Researcher: The target is the terminase small subunit from Mannheimia: MPRIRTETLTEKQEAFCIAYLECGNILKAYQSVNTGSMKPHSMRARASEMMNDYRVFNELKQLIRARKAKGERLPKFRKGSLMAEWLESNNLKNDP

The starting nanobody, numbered sequentially along its chain, is: EVQLVESGGGLVRAGGSLRLSCAASLRSSDFRILNMGWFRQDPGKEREFVAAISWETGSTSYPDSVKGRFTISKDNARNAVYLQMNNLKPEDTAVYYCAVPVPRPGEDEPRYYWGQGTQVTVSS

In silico complex, binder last:
Amino acid sequence: MPRIRTETLTEKQEAFCIAYLECGNILKAYQSVNTGSMKPHSMRARASEMMNDYRVFNELKQLIRARKAKGERLPKFRKGSLMAEWLESNNLKNDP
Amino acid sequence: EVQLVESGGGLVRAGGSLRLSCAASLRSSDFRILNMGWFRQDPGKEREFVAAISWETGSTSYPDSVKGRFTISKDNARNAVYLQMNNLKPEDTAVYYCAVPVPRPGEDEPRYYWGQGTQVTVSS
């Protein structure tokens, strides 16, 4: 029987998720995992595309829940960002 | 500033089809859409990623739950995206939101703009 392929995180996507949860900044996180030279406008576009991938979004949700379970702080995400809105809707923001 | 207008939701029987539309109205002609996507949410549940399309390349992304049944497409001239939803199941019932991340001057993370949402209800 042919093996059914499932979509999994790439190494680059996984590293991006970790870096993003360290700094709260998609450009810095993307730069940390991108070894090539790139114009600033292209960098923003690629970082935005990285965030608009279901594998990345689901991984970030899992990592955030794991950090909260350990009592760890989350970085401050930009207001209006995808993660900021998800955190608010799930009552997962940092304590004051 | 960005305004999004969604349409195309409704009530459909399982196995049926719907086509959602979302048009972005940009206040400045200098704004550039980087990508657009669709999310959905049931009351009391997490917002779920449904589909996304890169504005520059046309590359698409779908979770396994909708892959093969849903197709996202774009019309660059109209700043619009469409979601063709085929073989709909009761599990697809949700409010569907169009989303567009828009870069902001002097900031390193785009702000997400969302439509008002359009209800899709799939009956058995």

Modeller: Every structure and every effect on binding described here comes from computation, not from measurement.

Researcher: What happens with D108L and R111L in the binder's CDR3?

Modeller: The variant ranks far worse, so the starting sequence remains the working design. Binder Asp108 forms a salt bridge with target Arg78, hydrogen-bonds to Asn25 and touches Leu27, while binder Arg111 rests on target Gly80. Leucine cannot supply those polar bonds, though the variant has no reliable pose to confirm that explanation.

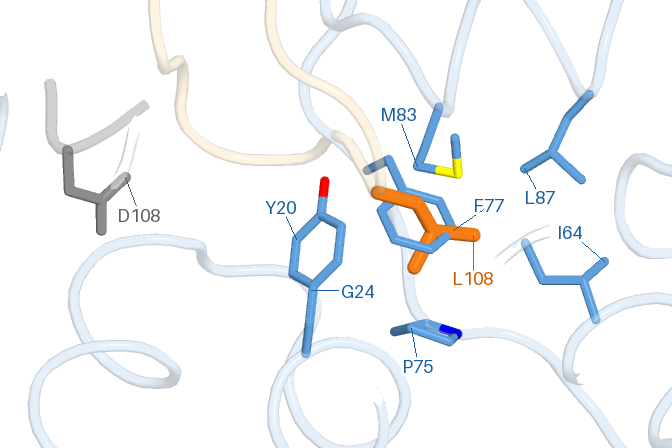
D108L is overlaid on the earlier pose near target Tyr20, Gly24 and Phe77, with the old side chain gray, the new one orange and target residues blue. In every panel, a dashed line is a polar contact in that particular model; some don't hold up in repeat predictions, and the text doesn't count them.

Researcher: What about D108N with Y112S?

Modeller: This is expected to be a much weaker binder, and its placement is uncertain. Asparagine lacks the charge that pairs with target Arg78. Binder Tyr112 hydrogen-bonds to target Asn52, lies against Ser81 and Leu82, and bonds backbone to backbone with Gly80. Serine is probably too short to span that patch.

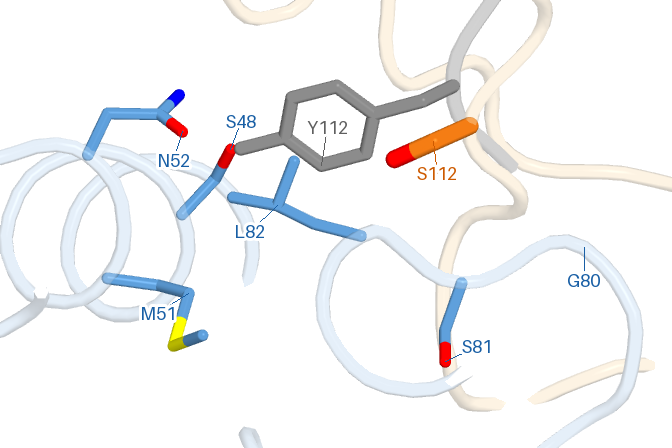
Y112S is shown with target Asn52, Gly80, Ser81 and Leu82.

Researcher: And E107D with R111Y, in the same loop?

Modeller: The pair ranks better and enters the working design. Binder Glu107 only grazes target Arg78, whereas the shorter Asp107 forms a salt bridge with it and adds a backbone hydrogen bond to target Arg44. Binder Tyr111 keeps the contact with target Gly80 and extends it to Lys79, plausibly because a flat ring covers this loop well. Either mutation could carry the gain.

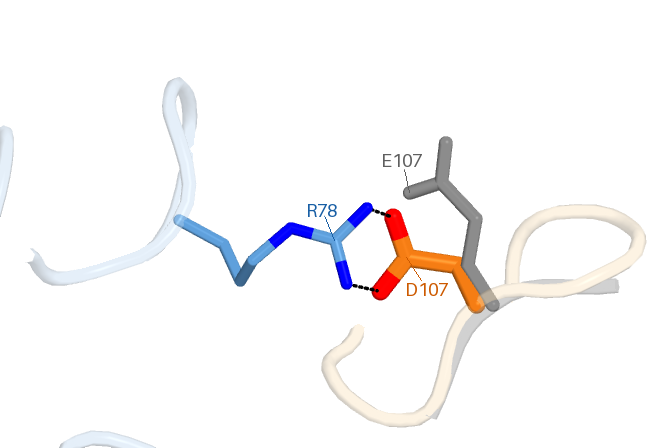
E107D is shown beside target Arg78.

Researcher: How do E56K and S61V in CDR2 fare alongside Y112N?

Modeller: They are predicted to be very harmful, and no dependable pose emerges. Binder Glu56 pairs with target Arg46 but sits near Glu49, so lysine could exchange one repulsion for another. Valine lacks the hydroxyl that binder Ser61 offers to the backbone of target Tyr54, and Y112N removes the ring lying on target Leu82.

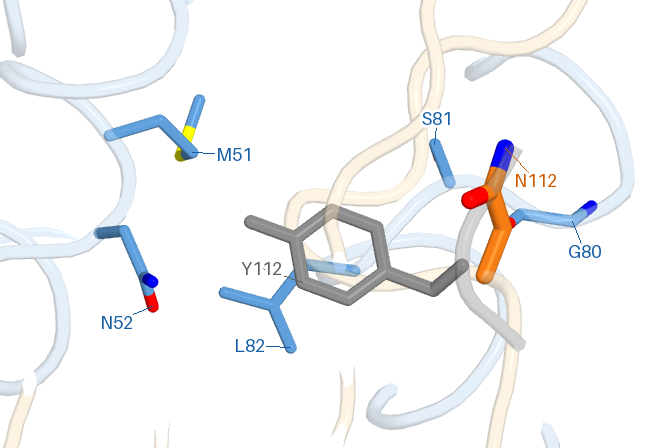
Y112N is overlaid on the earlier pose near target Asn52, Ser81 and Leu82.

Researcher: What do S61A and R104K do?

Modeller: They are expected to reduce affinity sharply. Binder Ser61 touches target Asp53 besides bonding to Tyr54, and binder Arg104 in CDR3 bonds to the backbone of target Lys79. Alanine gives up the hydroxyl, while lysine would retain a positive charge near target Arg78. The new contacts cannot be placed with confidence.

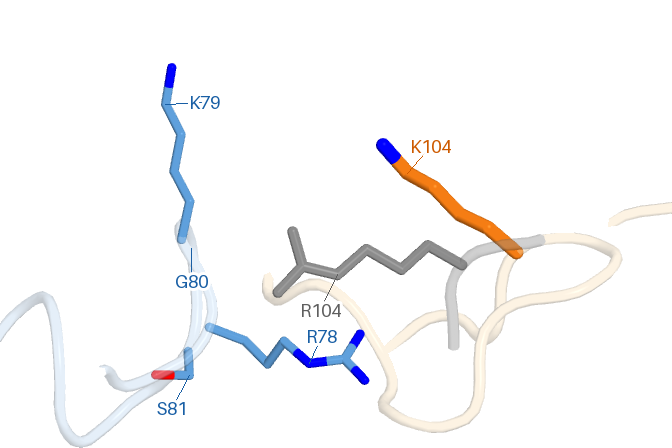
R104K is shown with target Arg78, Lys79 and Gly80.

Researcher: Suppose L34V and N35Q in CDR1 come with E109G and Y111L?

Modeller: That trial ranks far worse and yields no trustworthy pose. Binder Leu34 makes only glancing contact, but Asn35 hydrogen-bonds to target Ser48 and Asn52. Binder Glu109 bonds to target Tyr20 and lies against Ile26, Arg78 and Ser81. Glycine removes that side chain and Y111L removes a ring, so several losses may combine.

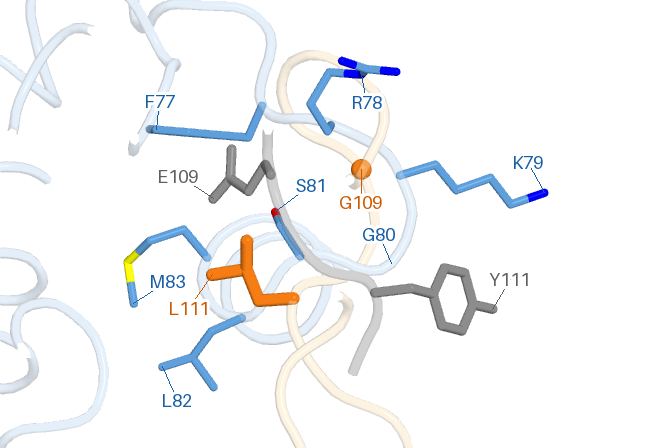
E109G and Y111L are overlaid on the earlier pose near target Arg78, Lys79, Gly80 and Ser81.

Researcher: What is the prediction for S54E with P110V?

Modeller: A much weaker binder is expected, with unresolved geometry. Binder Ser54 hydrogen-bonds to target Glu49, so a glutamate there could bring like charges together. Binder Pro110 sits on target Ile26, and valine, although also nonpolar, would not restrain the loop as proline does.

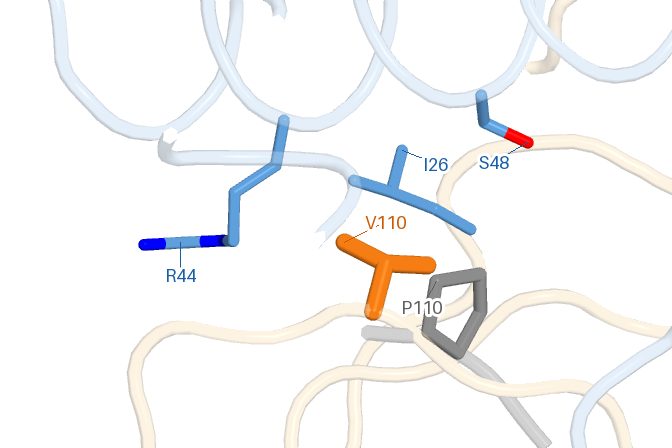
P110V is shown with target Ile26, Arg44 and Ser48.

Researcher: And I33V, S54P and Y111V?

Modeller: Together they are predicted to be very harmful. Shortening binder Ile33 loses its contact with target Ala45. Binder Pro54 still touches target Glu49 but cannot hydrogen-bond to it, and binder Val111 hardly reaches target Gly80. Binder Asn35 and Ser61 also lose their bonds to target Asn52 and Tyr54 respectively, suggesting that the disturbance spreads.

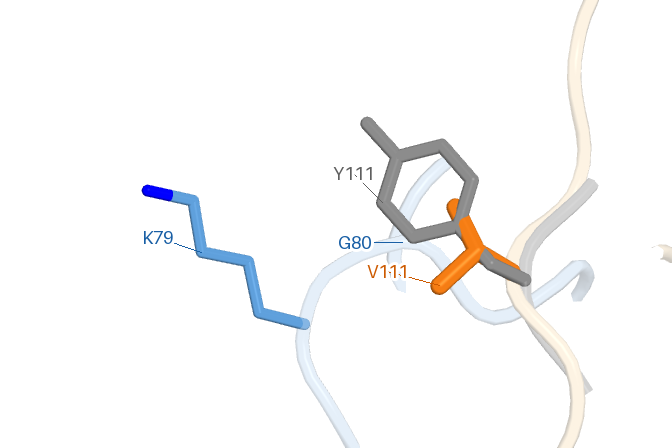
Y111V is shown beside target Lys79 and Gly80.

Researcher: What comes of I33F, N35S, G37S and Y112G?

Modeller: The set ranks far worse, without a credible pose. Binder Ile33 rests on target Ala45, where a ring may crowd, and serine may not reproduce the bonds from binder Asn35 to target Ser48 and Asn52. Binder Gly37 has no stable contact to lose, while Y112G strips away the side chain covering target Ser81 and Leu82.

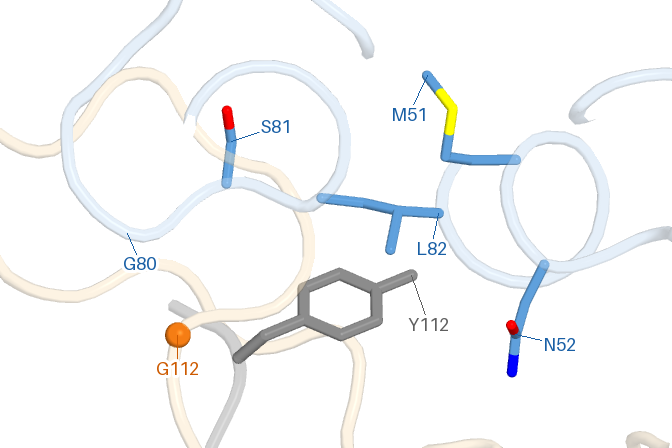
Y112G is overlaid on the earlier pose near target Gly80, Ser81 and Leu82.

Researcher: How about L34H, S54F and P101D, one in each CDR?

Modeller: They are expected to reduce affinity greatly. Binder His34 settles against target Arg44, and binder Asp101 turns a faint contact with target Ser48 into a hydrogen bond. However, binder Phe54 lies on target Glu49 and Asn52 without serine's hydrogen bond, while binder Asn35 loses target Asn52 and binder Phe39 loses target Phe57. The new contacts apparently do not repay those losses.

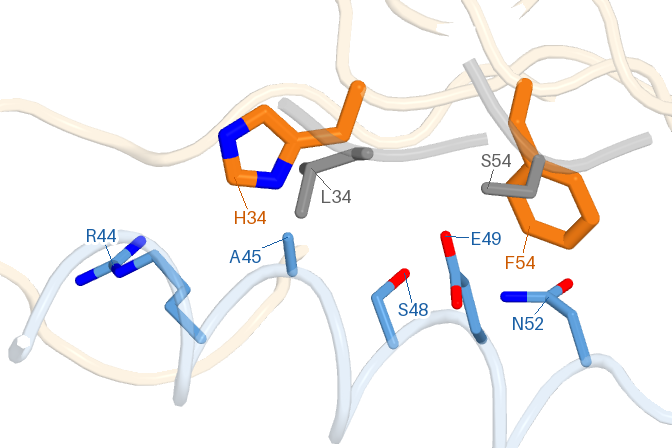
S54F and L34H are shown with target Arg44, Glu49 and Asn52.

Researcher: What about S54G, S61D, R104Y and D107H?

Modeller: This variant is expected to be a far weaker binder and cannot be positioned reliably. D107H removes the acid that pairs with target Arg78, and S61D would put an acid beside target Asp53. The bonds from binder Ser54 to target Glu49 and from binder Arg104 to target Lys79 are also at stake, so the cause stays open.

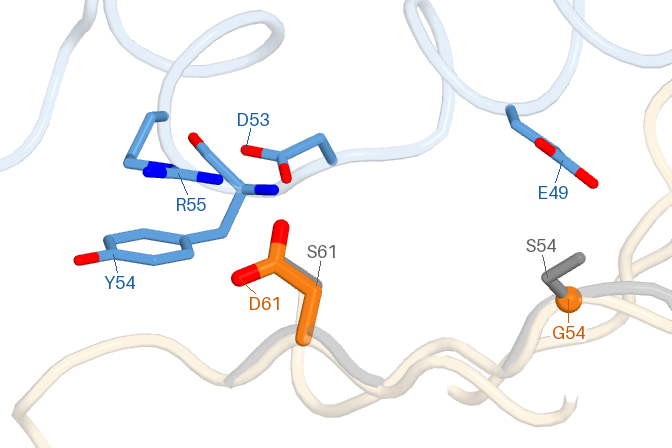
S61D and S54G are overlaid on the earlier pose near target Glu49, Asp53 and Tyr54.

Researcher: Where do I33F, L34M and S54V land?

Modeller: They rank far worse. Binder Ile33 and Leu34 border the target helix around Ala45, which may not accommodate their replacements, and valine lacks serine's hydroxyl for target Glu49. With no settled pose, this remains conjecture.

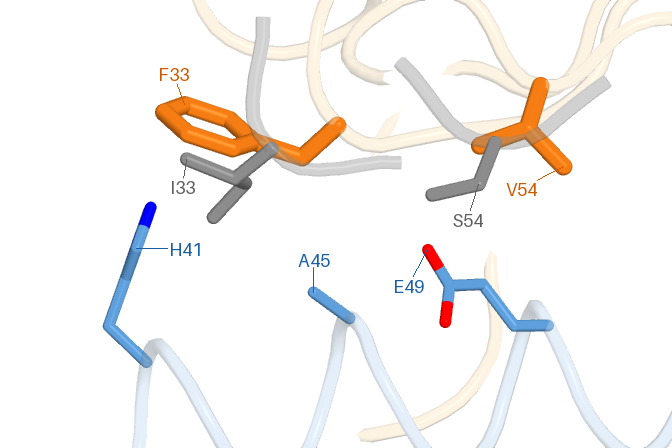
I33F and S54V are shown with target His41, Ala45 and Glu49.

Researcher: And S61A combined with Y111Q?

Modeller: The combination is predicted to be very harmful, leaving the pose in doubt. It removes both the hydroxyl that bonds to target Tyr54 and the ring over target Lys79 and Gly80. S61A again has a partner, so its own cost is unknown.

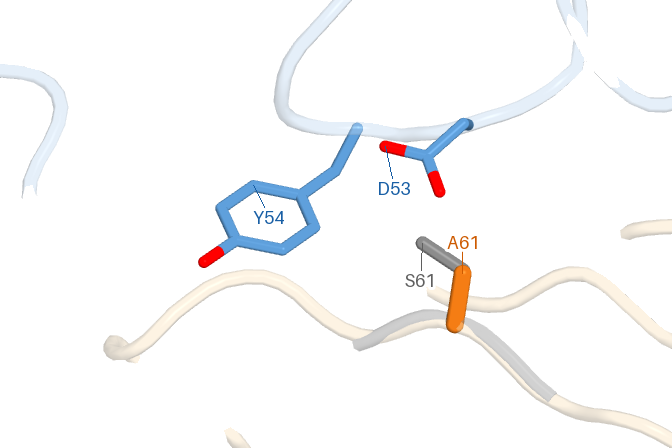
S61A is overlaid on the earlier pose near target Asp53 and Tyr54.

Researcher: What happens with N35R and Y112R?

Modeller: A much weaker binder is expected. Binder Asn35 meets target Ser48 and Asn52, and binder Tyr112 meets target Ser81 and Leu82. Long, charged arginines may fit poorly against these uncharged residues, although no convincing pose shows where they go.

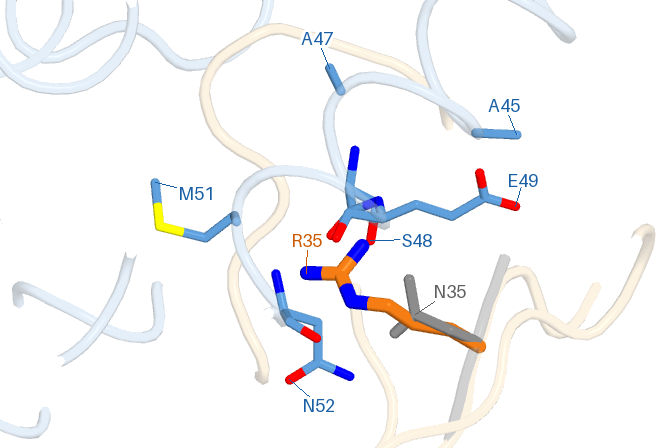
N35R is overlaid on the earlier pose near target Ser48, Glu49 and Asn52.

Researcher: How do S54G, T57S and P103L fare?

Modeller: They rank far better, and all join the working design. Binder Gly54 only brushes target Glu49, but binder Ser57 takes over the hydrogen bond, where threonine has no steady contact. Binder Leu103 just reaches target Arg44, and binder Arg32 gains hydrogen bonding and packing with target His41. Binder Arg104 sheds its repulsion with target Arg78, along with its bond to Lys79, and binder Glu56 loses its salt bridge to target Arg46. The gain may reflect loops resettling, and no single mutation can claim it.

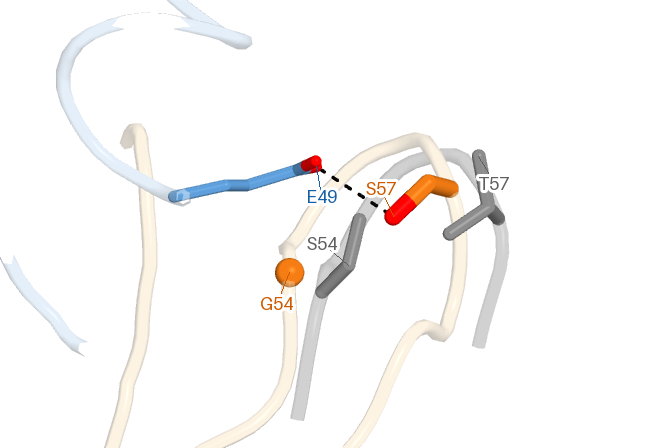
S54G and T57S are shown beside target Glu49.

Researcher: What about R32E, N35T, S59R and E109D?

Modeller: They are expected to enhance affinity and are carried into the working design. R32E trades target His41 for a salt bridge with target Arg44. Binder Thr35 hydrogen-bonds to target Ser48 and Asn52, where the outgoing asparagine bonds only to Ser48. Binder Arg59, replacing a serine with no lasting contact, pairs with target Glu49 despite lying against Arg46. Binder Asp109 gives up a hydrogen bond to target Asn25 but reaches the backbone of Leu27 as well as Ile26. Better charge matching along the target helix plausibly contributes.

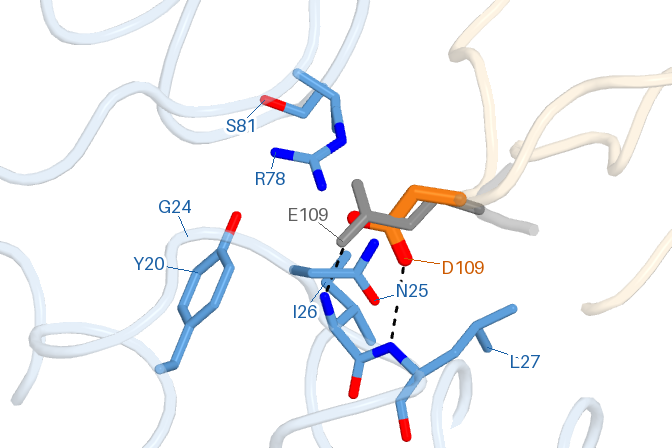
E109D is shown with target Asn25, Ile26, Leu27 and Arg78.

Researcher: And S57R, R59G and Y111S?

Modeller: This trial ranks worse. Binder Arg57 inherits the contacts of Arg59 with target Glu49 and Arg46, but serine and arginine no longer engage Glu49 together. Binder Ser111 hydrogen-bonds to target Arg78 instead of covering Lys79 and Gly80, and binder Tyr112 loses its backbone bond to target Gly80.

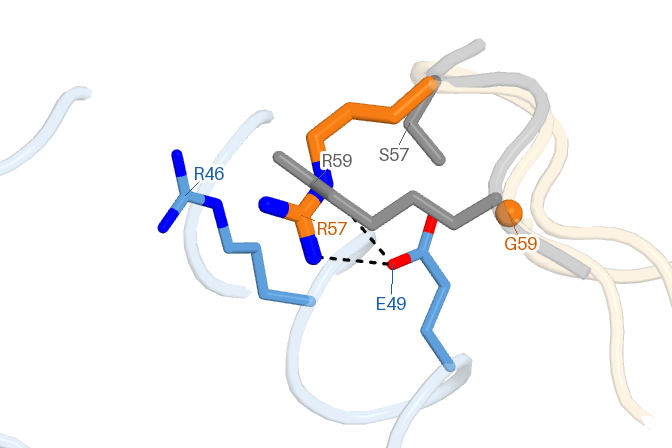
S57R and R59G are shown with target Arg46 and Glu49.

Researcher: What do S57M and P110R do?

Modeller: They are predicted to be very harmful, with no clear bound arrangement. Methionine cannot replace the hydroxyl bond from binder Ser57 to target Glu49. Binder Pro110 nestles against target Ile26 and Leu27, a nonpolar patch that probably suits arginine poorly.

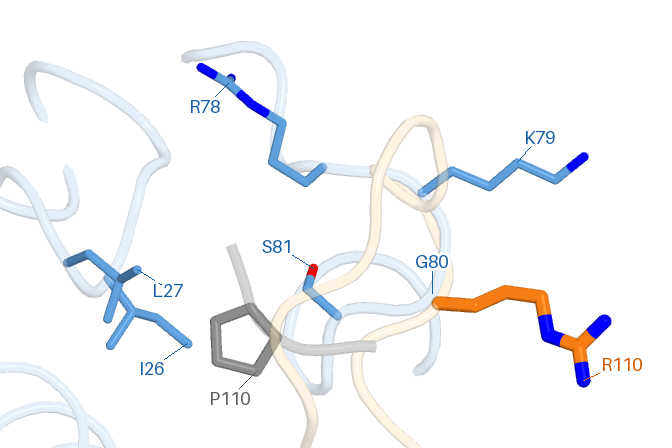
P110R is overlaid on the earlier pose near target Ile26, Leu27 and Arg78.

Researcher: How about T35N, S57T and R104E?

Modeller: These are expected to reduce affinity. Binder Asn35 touches target Asn52 but lacks threonine's hydrogen bonds to it and to Ser48. Binder Thr57 keeps the bond to target Glu49, and binder position 104 has no steady contact either way. In the framework, binder Phe39 and Phe49 lose target Phe57, and binder Glu46 loses its salt bridge to target Arg65, so the cost may be spread widely.

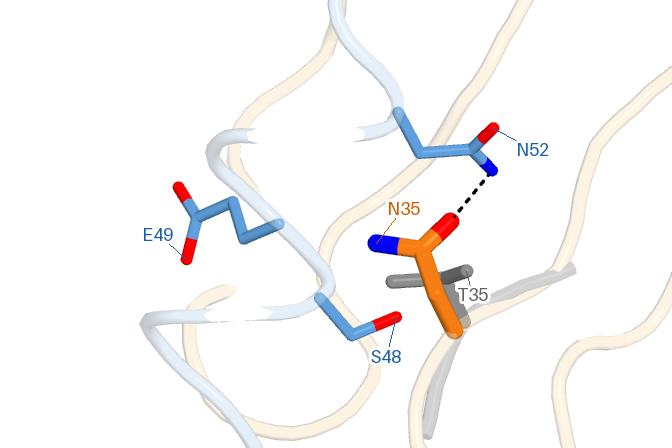
T35N is shown with target Ser48, Glu49 and Asn52.

Researcher: Which design is best overall?

Modeller: The working design carrying R32E, N35T, S54G, T57S, S59R, P103L, E107D, E109D and R111Y ranks far better than the start, and its interface is predicted with confidence. Its sequence is: EVQLVESGGGLVRAGGSLRLSCAASLRSSDFEILTMGWFRQDPGKEREFVAAIGWESGRTSYPDSVKGRFTISKDNARNAVYLQMNNLKPEDTAVYYCAVPVLRPGDDDPYYYWGQGTQVTVSS

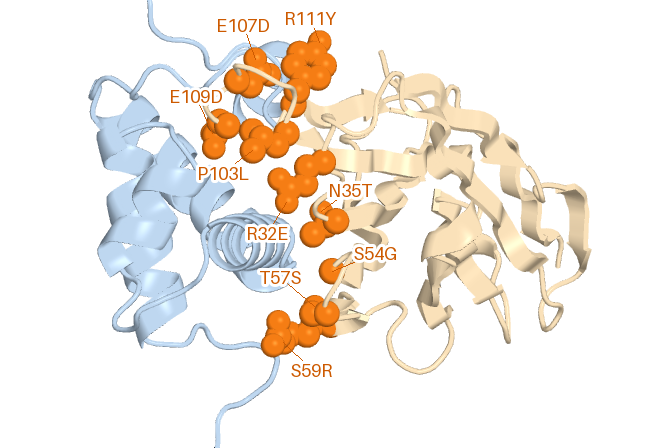
The whole final complex is shown with the target pale blue, the binder pale orange and the side chains that differ from the start as orange spheres.

Researcher: What does this target want from a binder?

Modeller: Along the target helix from Arg44 to Asn52, the predictions favor matched charges and compact hydrogen bonders. Binder Glu32 faces target Arg44, binder Thr35 bonds to target Ser48 and Asn52, and binder Ser57 and Arg59 share target Glu49, with glycine nearby at binder position 54.

In CDR3, they favor an acid at 108 for target Arg78, with aspartate at 109 and proline at 110 against target Ile26 and Leu27. Tyrosines at 111 and 112 cover target Lys79 through Leu82. In CDR2, a small hydroxyl at 61 suits the backbone of target Tyr54.

The framework also carries the modelled interface, although no trial mutates these contacts. Binder Phe39, Phe49 and Trp114 cover the patch formed by target Tyr54, Phe57 and Leu82, while binder Glu46 pairs with target Lys61 and Arg65.

The predictions disfavor binders that lose either tyrosine at 111 and 112, replace Ser61, Asp108 or Pro110, put long side chains at 35, or put anything larger than serine at 54. Because every trial combines mutations, each of these preferences is an inference from groups of changes.